How do you get a protein to grip a surface where greasy side chains sit right beside charged ones? Covering the nonpolar groups is usually rewarding, but any charge that loses its water along the way needs a partner in return. That is the problem posed by our target, a bacterial AraC family transcriptional regulator, at a site that spans both strands and helices.

Here is the target sequence: MSAKLMLNERHSLSEISFVEIVVWRLPLPLSGSHHDFKYRLALIVNGRCVLRYDNEAGKGDHRHKGEEEIPYFFTTPQALLYDFWQNVDNWRP

Our binder is a nanobody, which starts out like this: QVQLQESGGGLVQPGGSLRLSCAASGTNEVIPELSWVRQAPGEGREWVSSIVTGSGSTYYADSVKGRFTIARDNVKNTLYLLMDSLKSDDTAVYYCARAFSRKYGYASWGQGTQVTVSS

Predicted starting complex, target first:
Amino acid sequence: MSAKLMLNERHSLSEISFVEIVVWRLPLPLSGSHHDFKYRLALIVNGRCVLRYDNEAGKGDHRHKGEEEIPYFFTTPQALLYDFWQNVDNWRP
Amino acid sequence: QVQLQESGGGLVQPGGSLRLSCAASGTNEVIPELSWVRQAPGEGREWVSSIVTGSGSTYYADSVKGRFTIARDNVKNTLYLLMDSLKSDDTAVYYCARAFSRKYGYASWGQGTQVTVSS
């Protein structure tokens, strides 16, 4: 069984901002992971990533707010996307 | 890649009941929130009800509170809207929608199912 692309979307929010959302289901978890998803969720404003949730960099589940890197407690992809969109909706320059 | 299909609409008398269904293909694992939205002839779209898929929290427009119930069957990957005490004002096309942002709107929609409440 190969990796399955679950979601791959880009949404423009304004003339200067957009989100990118990529979620995969893997046949086997990433090394050290307790779940079988791989993801990258990002808010880009004026060409700069200002919010990010990912687990692709070998650092486990984590999120970024600006330059701050914070562990993220992953439960489900639904909760991940909900949390991401809550942060996007609340983001202020 | 997320596809939604509504069914269960029909013609019903005032005071009657209907159950709408929304089948989601390949989608429940990556959908944070599902909503029912309706559009009466000549009107804009009106939000009816939502369910947050992770927590199961439900929300309703004031116009349907106490009469409509949103529910989700995790086994069948199906969203329902149970409609009781139907009124002529409930006549509309009902859409199932994948909400991605309450601020920025909906990512995908079904084709809708017609509900007609008429004596």
């Amino acid at each position: 069984m190969s990796a399955k692309l679950m979601l791959n979307e880009r949404h423009s929010l304004s003339e200067i901002s957009f989100v990118e959302i990529v979620v995969w289901r893997l046949p086997l978890p990433l090394s050290g992971s307790h779940h079988d998803f791989k993801y990258r969720l990002a808010l880009i404003v004026n060409g700069r990533c200002v919010l990010r949730y990912d687990n692709e960099a070998g650092k486990g589940d984590h999120r970024h707010k600006g330059e701050e890197e914070i562990p993220y407690f992953f439960t489900t992809p639904q909760a991940l996307l909900y949390d991401f969109w809550q942060n996007v909706d609340n983001w202020r320059p | 890649q997320v596809q939604l299909q509504e069914s269960g609409g029909g013609l019903v008398q005032p005071g009657g009941s209907l159950r709408l269904s929304c089948a989601a293909s390949g989608t429940n694992e990556v959908i944070p929130e599902l909503s029912w939205v309706r559009q009466a002839p000549g009107e804009g779209r009106e939000w009816v009800s939502s369910i947050v898929t992770g927590s199961g929290s439900t929300y309703y427009a004031d116009s349907v509170k106490g009469r409509f119930t949103i529910a989700r069957d995790n086994v069948k990957n199906t969203l329902y809207l149970l409609m009781d005490s139907l009124k002529s004002d409930d006549t509309a096309v009902y859409y199932c929608a994948r909400a991605f942002s309450r601020k920025y709107g909906y990512a995908s929609w079904g084709q809708g199912t017609q509900v007609t409440v008429s004596s």

Residues are numbered sequentially along each chain, not by an antibody scheme. Every structure and binding change here is a computational prediction, not an observation.

At the start, the nanobody's CDR1 loop reaches from M6 on the target's strands to L81 on its helical side. CDR2 rests on target Y82, and CDR3 covers target E9, H11, W85 and D89. Each round makes one swap in the parent sequence, meaning the best design so far, and is judged against it.

We begin in CDR1 with N28D, which ranks worse. The asparagine only grazes target Q78, and the aspartate variant cannot be placed with confidence. The swap adds a negative charge with little change of shape, but the contacts don't tell us why that costs anything.

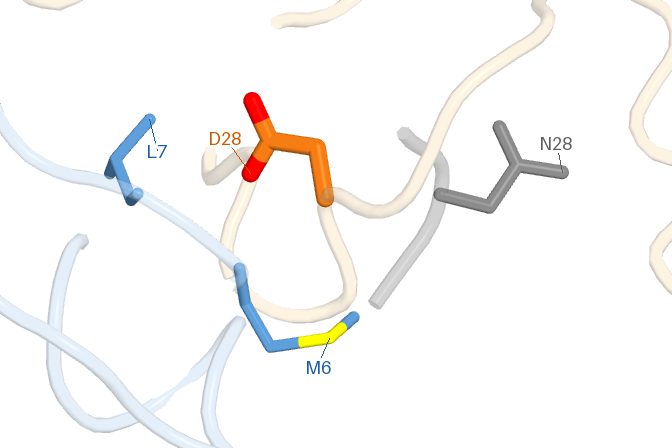
N28D laid onto the parent's pose near target M6 and L7, with the old side chain gray, the new one orange and target residues blue. The close-ups each come from a single predicted structure, whose polar contacts are dashed; the description keeps to bonds found in a majority of the models.

Over in CDR3, F100L is a predicted gain. Leucine lies against target H11 and W85, just as phenylalanine does. Meanwhile, binder Y104 now reaches W85, and the backbone of binder K103 forms a hydrogen bond to target D89. Perhaps the smaller hydrophobic group lets the loop settle closer to the helix. L100 goes into the parent sequence.

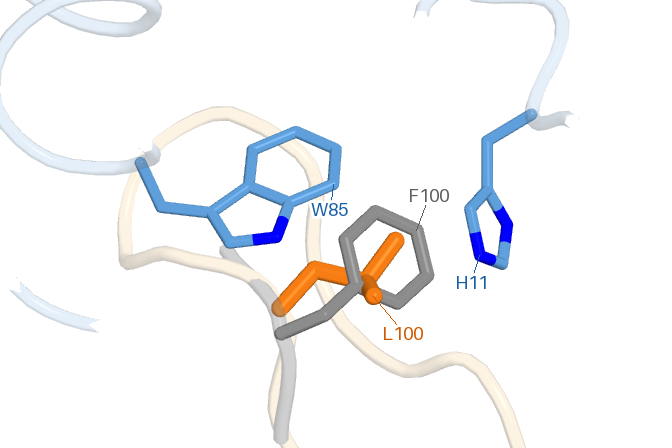
F100L beside target H11 and W85.

Next, T53L in CDR2 ranks better. Threonine hardly reaches target Q78, whereas leucine packs against it. Glutamine has a polar tip, but the carbons behind that tip offer a nonpolar surface, which the longer leucine may be covering. We carry L53 forward too.

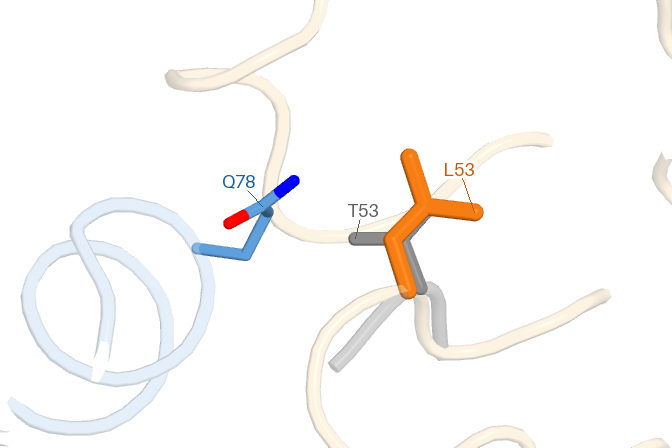
T53L next to target Q78.

With R98H in CDR3, predicted affinity is far lower. The arginine makes a salt bridge with target E9, and with histidine there is no reliable pose. Histidine is shorter and mostly uncharged at neutral pH, so it probably lacks both the reach and the charge to partner that glutamate. R98 stays.

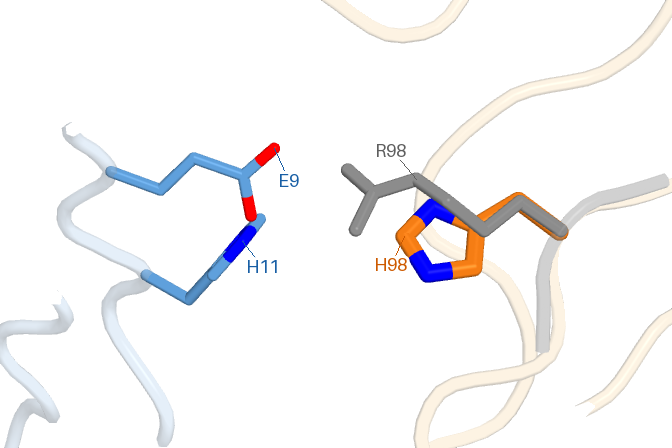
R98H with target E9 and H11.

Back in CDR1, T27F is computed to be unfavorable. Threonine rests on target M6, while the phenylalanine finds no lasting contact. Binder N28 takes over at M6, but binder V30 lets go of target V23, and binder P32 of target Y82. It looks as though the ring rearranges the loop without contributing anything itself, and we keep the threonine.

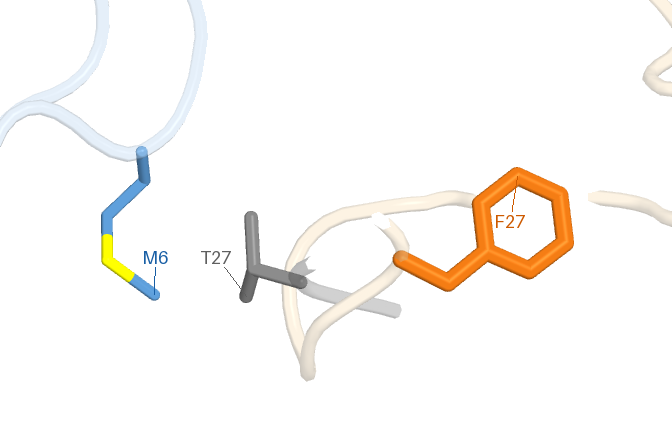
T27F near target M6.

Two positions along, E29G is a predicted loss. The glutamate lies against target M6 and forms a salt bridge with target R25. Glycine can do neither, and retains only a backbone hydrogen bond to target Q78. Binder N28 picks up target K4 and M6, but binder T27 and V30 each give up some packing, so the neighbors apparently cannot make up for the missing side chain.

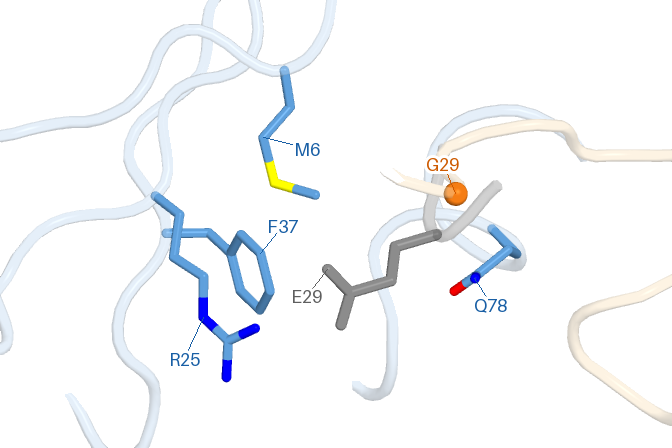
E29G among target M6, R25, F37 and Q78.

The CDR2 swap V52P ranks far worse. Valine sits against the ring of target Y82, and proline holds no stable contact with the target. CDR1 also feels the change, with binder T27 leaving target M6 and binder V30 leaving target V23. Proline restricts the backbone and removes an amide hydrogen, so it may alter how the whole nanobody sits.

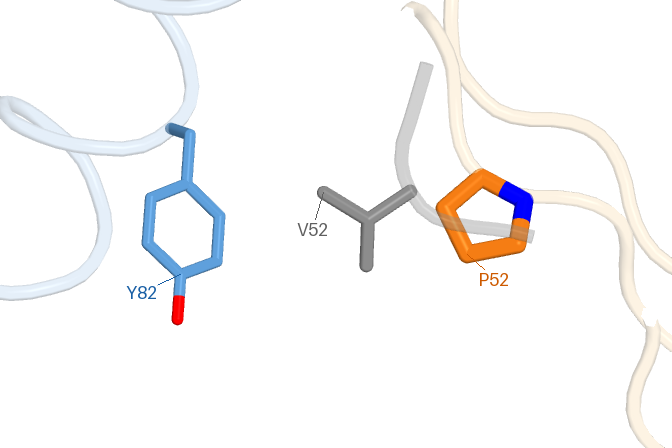
V52P beside target Y82.

Now we return to CDR3 with L100V, which is expected to reduce affinity. Leucine touches both H11 and W85 on the target, while valine keeps only W85. Valine is still hydrophobic, but it seems too short to span the pair. The parent sequence keeps its leucine.

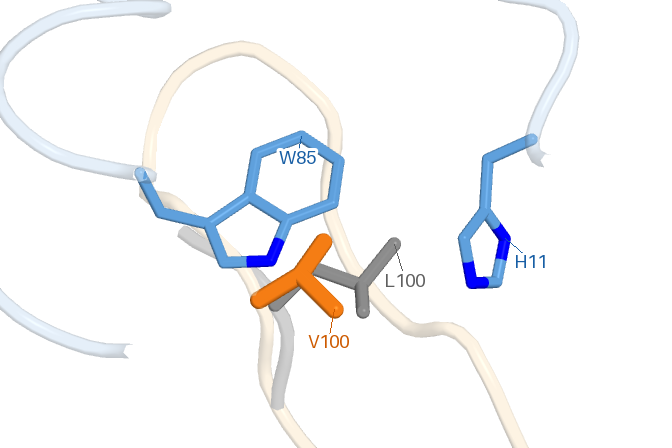
L100V with target H11 and W85.

Further along that loop, A107L is a large predicted loss. Alanine just brushes target H11, and the leucine variant has no trustworthy placement. There may be too little room for a larger side chain, though without a pose that remains a guess.

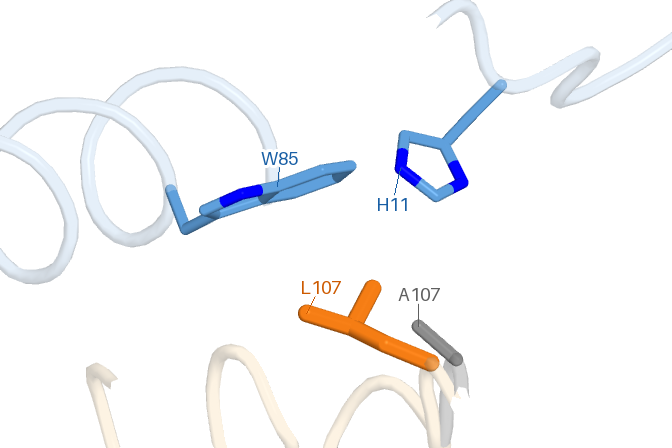
A107L laid onto the parent's pose, with target H11 and W85.

S101H, also in CDR3, is computed to be strongly unfavorable. Serine tucks against target W85 and hydrogen bonds to target D89. Histidine touches both, but sends its hydrogen bond to target Q86. The backbones of binder R102 and K103 lose their hydrogen bonds to D89, although K103 gains a salt bridge there. The likely reading is that the ring disturbs a close fit between loop and aspartate.

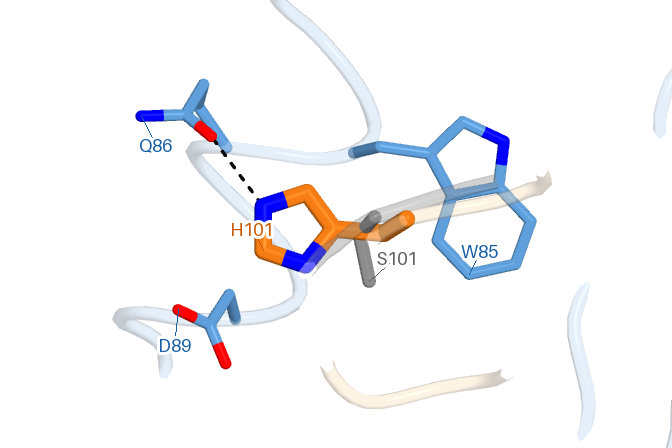
S101H among target W85, Q86 and D89.

With N28T in CDR1, predicted affinity is higher. Threonine, like asparagine, makes only glancing contact with target Q78, and the one addition is a backbone hydrogen bond between binder E29 and Q78. A side chain branched close to the backbone might help shape the loop, but the direct contacts explain little. T28 joins L53 and L100 in the parent sequence.

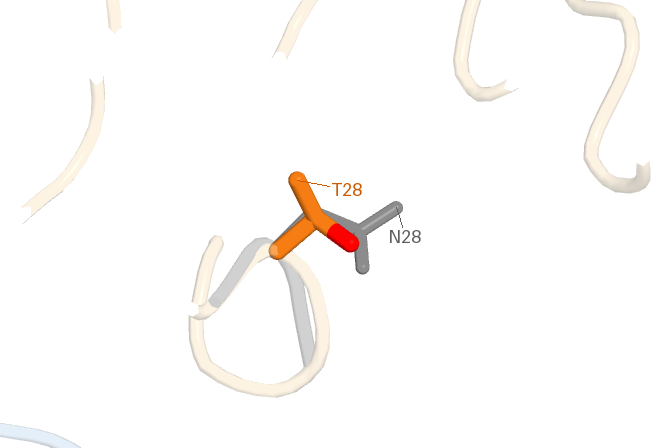
N28T, with no target residue close enough to be drawn.

The next round, S101D, ranks far worse. The aspartate still packs against target W85, but where serine offers a hydrogen bond to target D89, we now have one carboxylate pressed against another. Repulsion between like charges is the natural explanation.

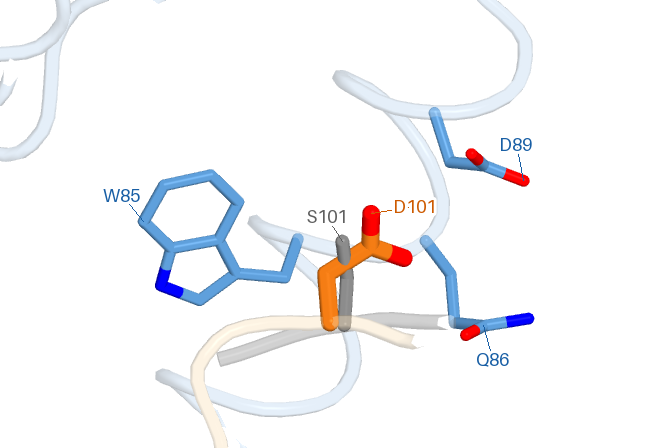
S101D with target W85, Q86 and D89.

L100Y is expected to reduce affinity sharply. Tyrosine keeps the leucine's contacts with target H11 and W85, yet binder Y104 comes off W85. Remember that this contact appears when leucine first replaces phenylalanine, so a ring here may be getting in its neighbor's way.

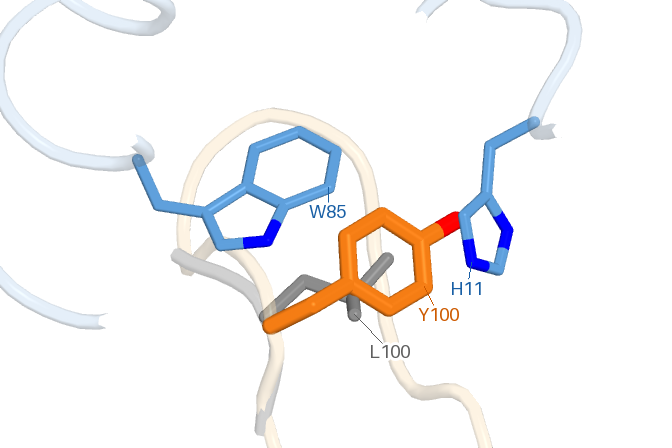
L100Y beside target H11 and W85.

At the same position, L100N gives a far lower predicted affinity. Asparagine is close to leucine in size, but in place of the packing on target H11 and W85 we get no dependable pose. Presumably size alone is not enough, since a polar amide is costly to bury against a tryptophan.

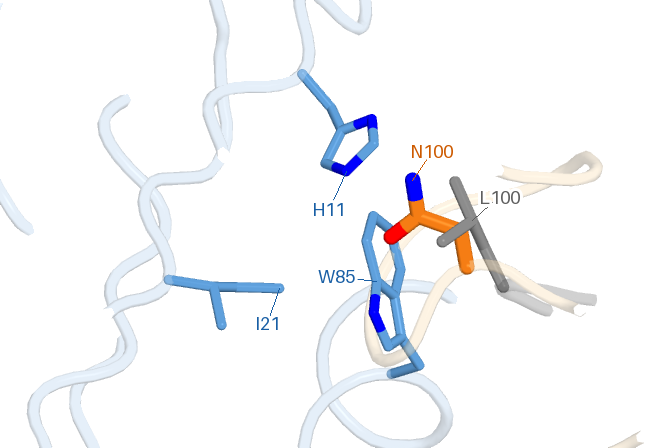
L100N laid onto the parent's pose, with target H11, I21 and W85.

In CDR1, V30F ranks worse. Valine nestles among target M6, L7 and V23, and phenylalanine keeps these while extending to target F37 and P77. However, binder T27 loses its hydrogen bond to the M6 backbone, and binder E29 no longer lies against M6. The ring seems to win its extra contacts at the expense of the surrounding loop, so V30 stays.

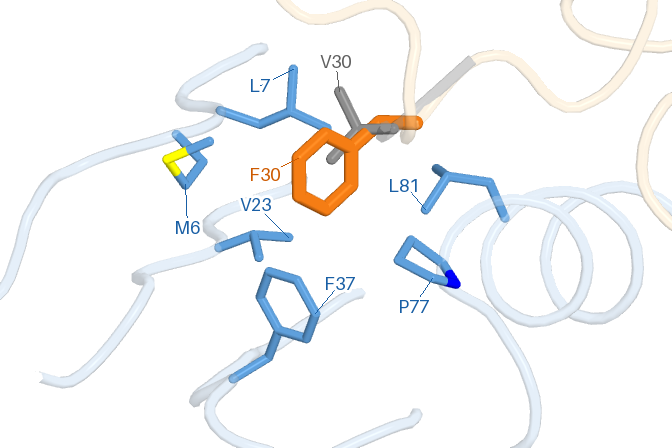
V30F among target M6, L7, V23, F37, P77 and L81.

L100W brings a large predicted loss. Like leucine, tryptophan packs against target H11 and W85. It even adds a hydrogen bond to H11, while binder K103 gains one to the backbone of target D89. These contacts don't account for the result, though the bulk of the indole may be hard to accommodate.

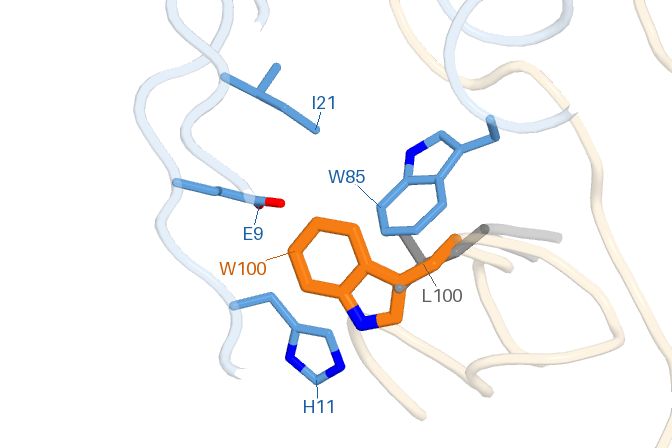
L100W with target E9, H11, I21 and W85.

Restoring the starting residue with L100F ranks far worse. Phenylalanine still meets target H11 and W85, but binder Y104 loses W85, as it does with tyrosine. So the preference for leucine holds in both directions, now with T28 and L53 in place.

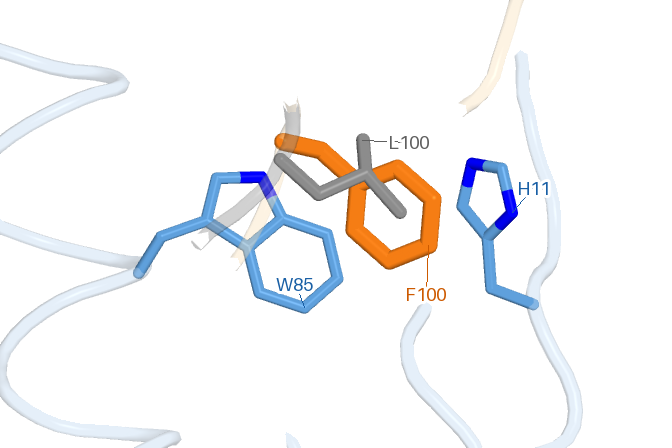
L100F next to target H11 and W85.

For S101R, predicted affinity is much lower. Arginine trades the serine's hydrogen bond for a salt bridge with target D89, and it lies along target W85 and Q86. Binder K103 also pairs with D89, but stops packing against it. Since histidine, aspartate and arginine all fare poorly here, a small hydrogen bond donor appears to matter more than a complementary charge.

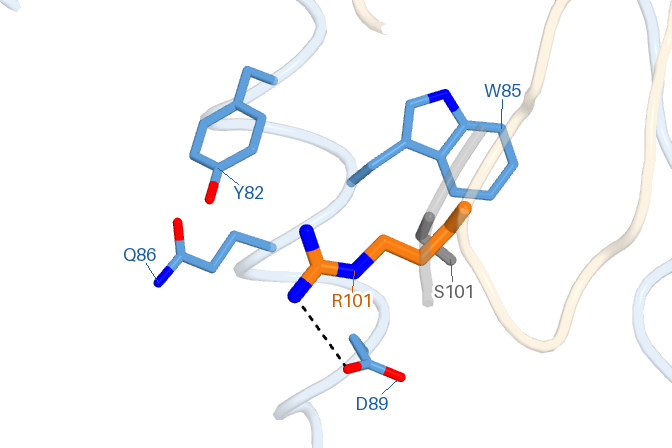
S101R among target Y82, W85, Q86 and D89.

That leaves the design carrying N28T, T53L and F100L as the best overall. It ranks far better than the start, and its interface is predicted with moderate confidence.

Here is its sequence: QVQLQESGGGLVQPGGSLRLSCAASGTTEVIPELSWVRQAPGEGREWVSSIVLGSGSTYYADSVKGRFTIARDNVKNTLYLLMDSLKSDDTAVYYCARALSRKYGYASWGQGTQVTVSS

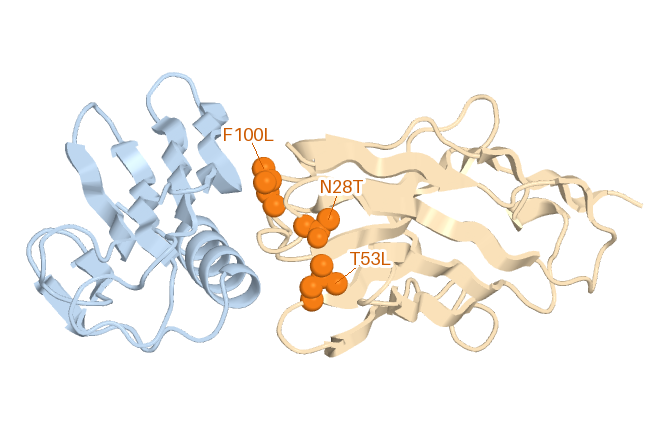
The whole final complex, with the target pale blue, the binder pale orange and the side chains that differ from the start as orange spheres.

So what does this target want from a binder? Along the strands, the predictions favor charged partners with enough reach: binder R98 for target E9, and binder E29 for target R25. They also favor compact side chains, with binder T27 on target M6 and binder V30 against target M6, L7 and V23. At binder position 28, threonine is preferred, probably for an indirect reason.

On the helical side, they favor modest nonpolar groups: binder P32 on target L81 and Y82, binder V52 on Y82, and binder L53 on target Q78. In CDR3, leucine is the best residue tried at 100, spanning target H11 and W85 while binder Y104 shares the tryptophan. Target D89 is best met by the small binder S101 and the backbone that follows it.

The predictions argue against an aromatic, polar or shorter residue at binder position 100, a larger or charged one at 101, aspartate at 28, proline at 52, added bulk at 27, 30 or 107, and giving up either salt bridge. Above all, they favor a side chain that fits while leaving its neighbors' contacts intact, even over one that touches more of the target.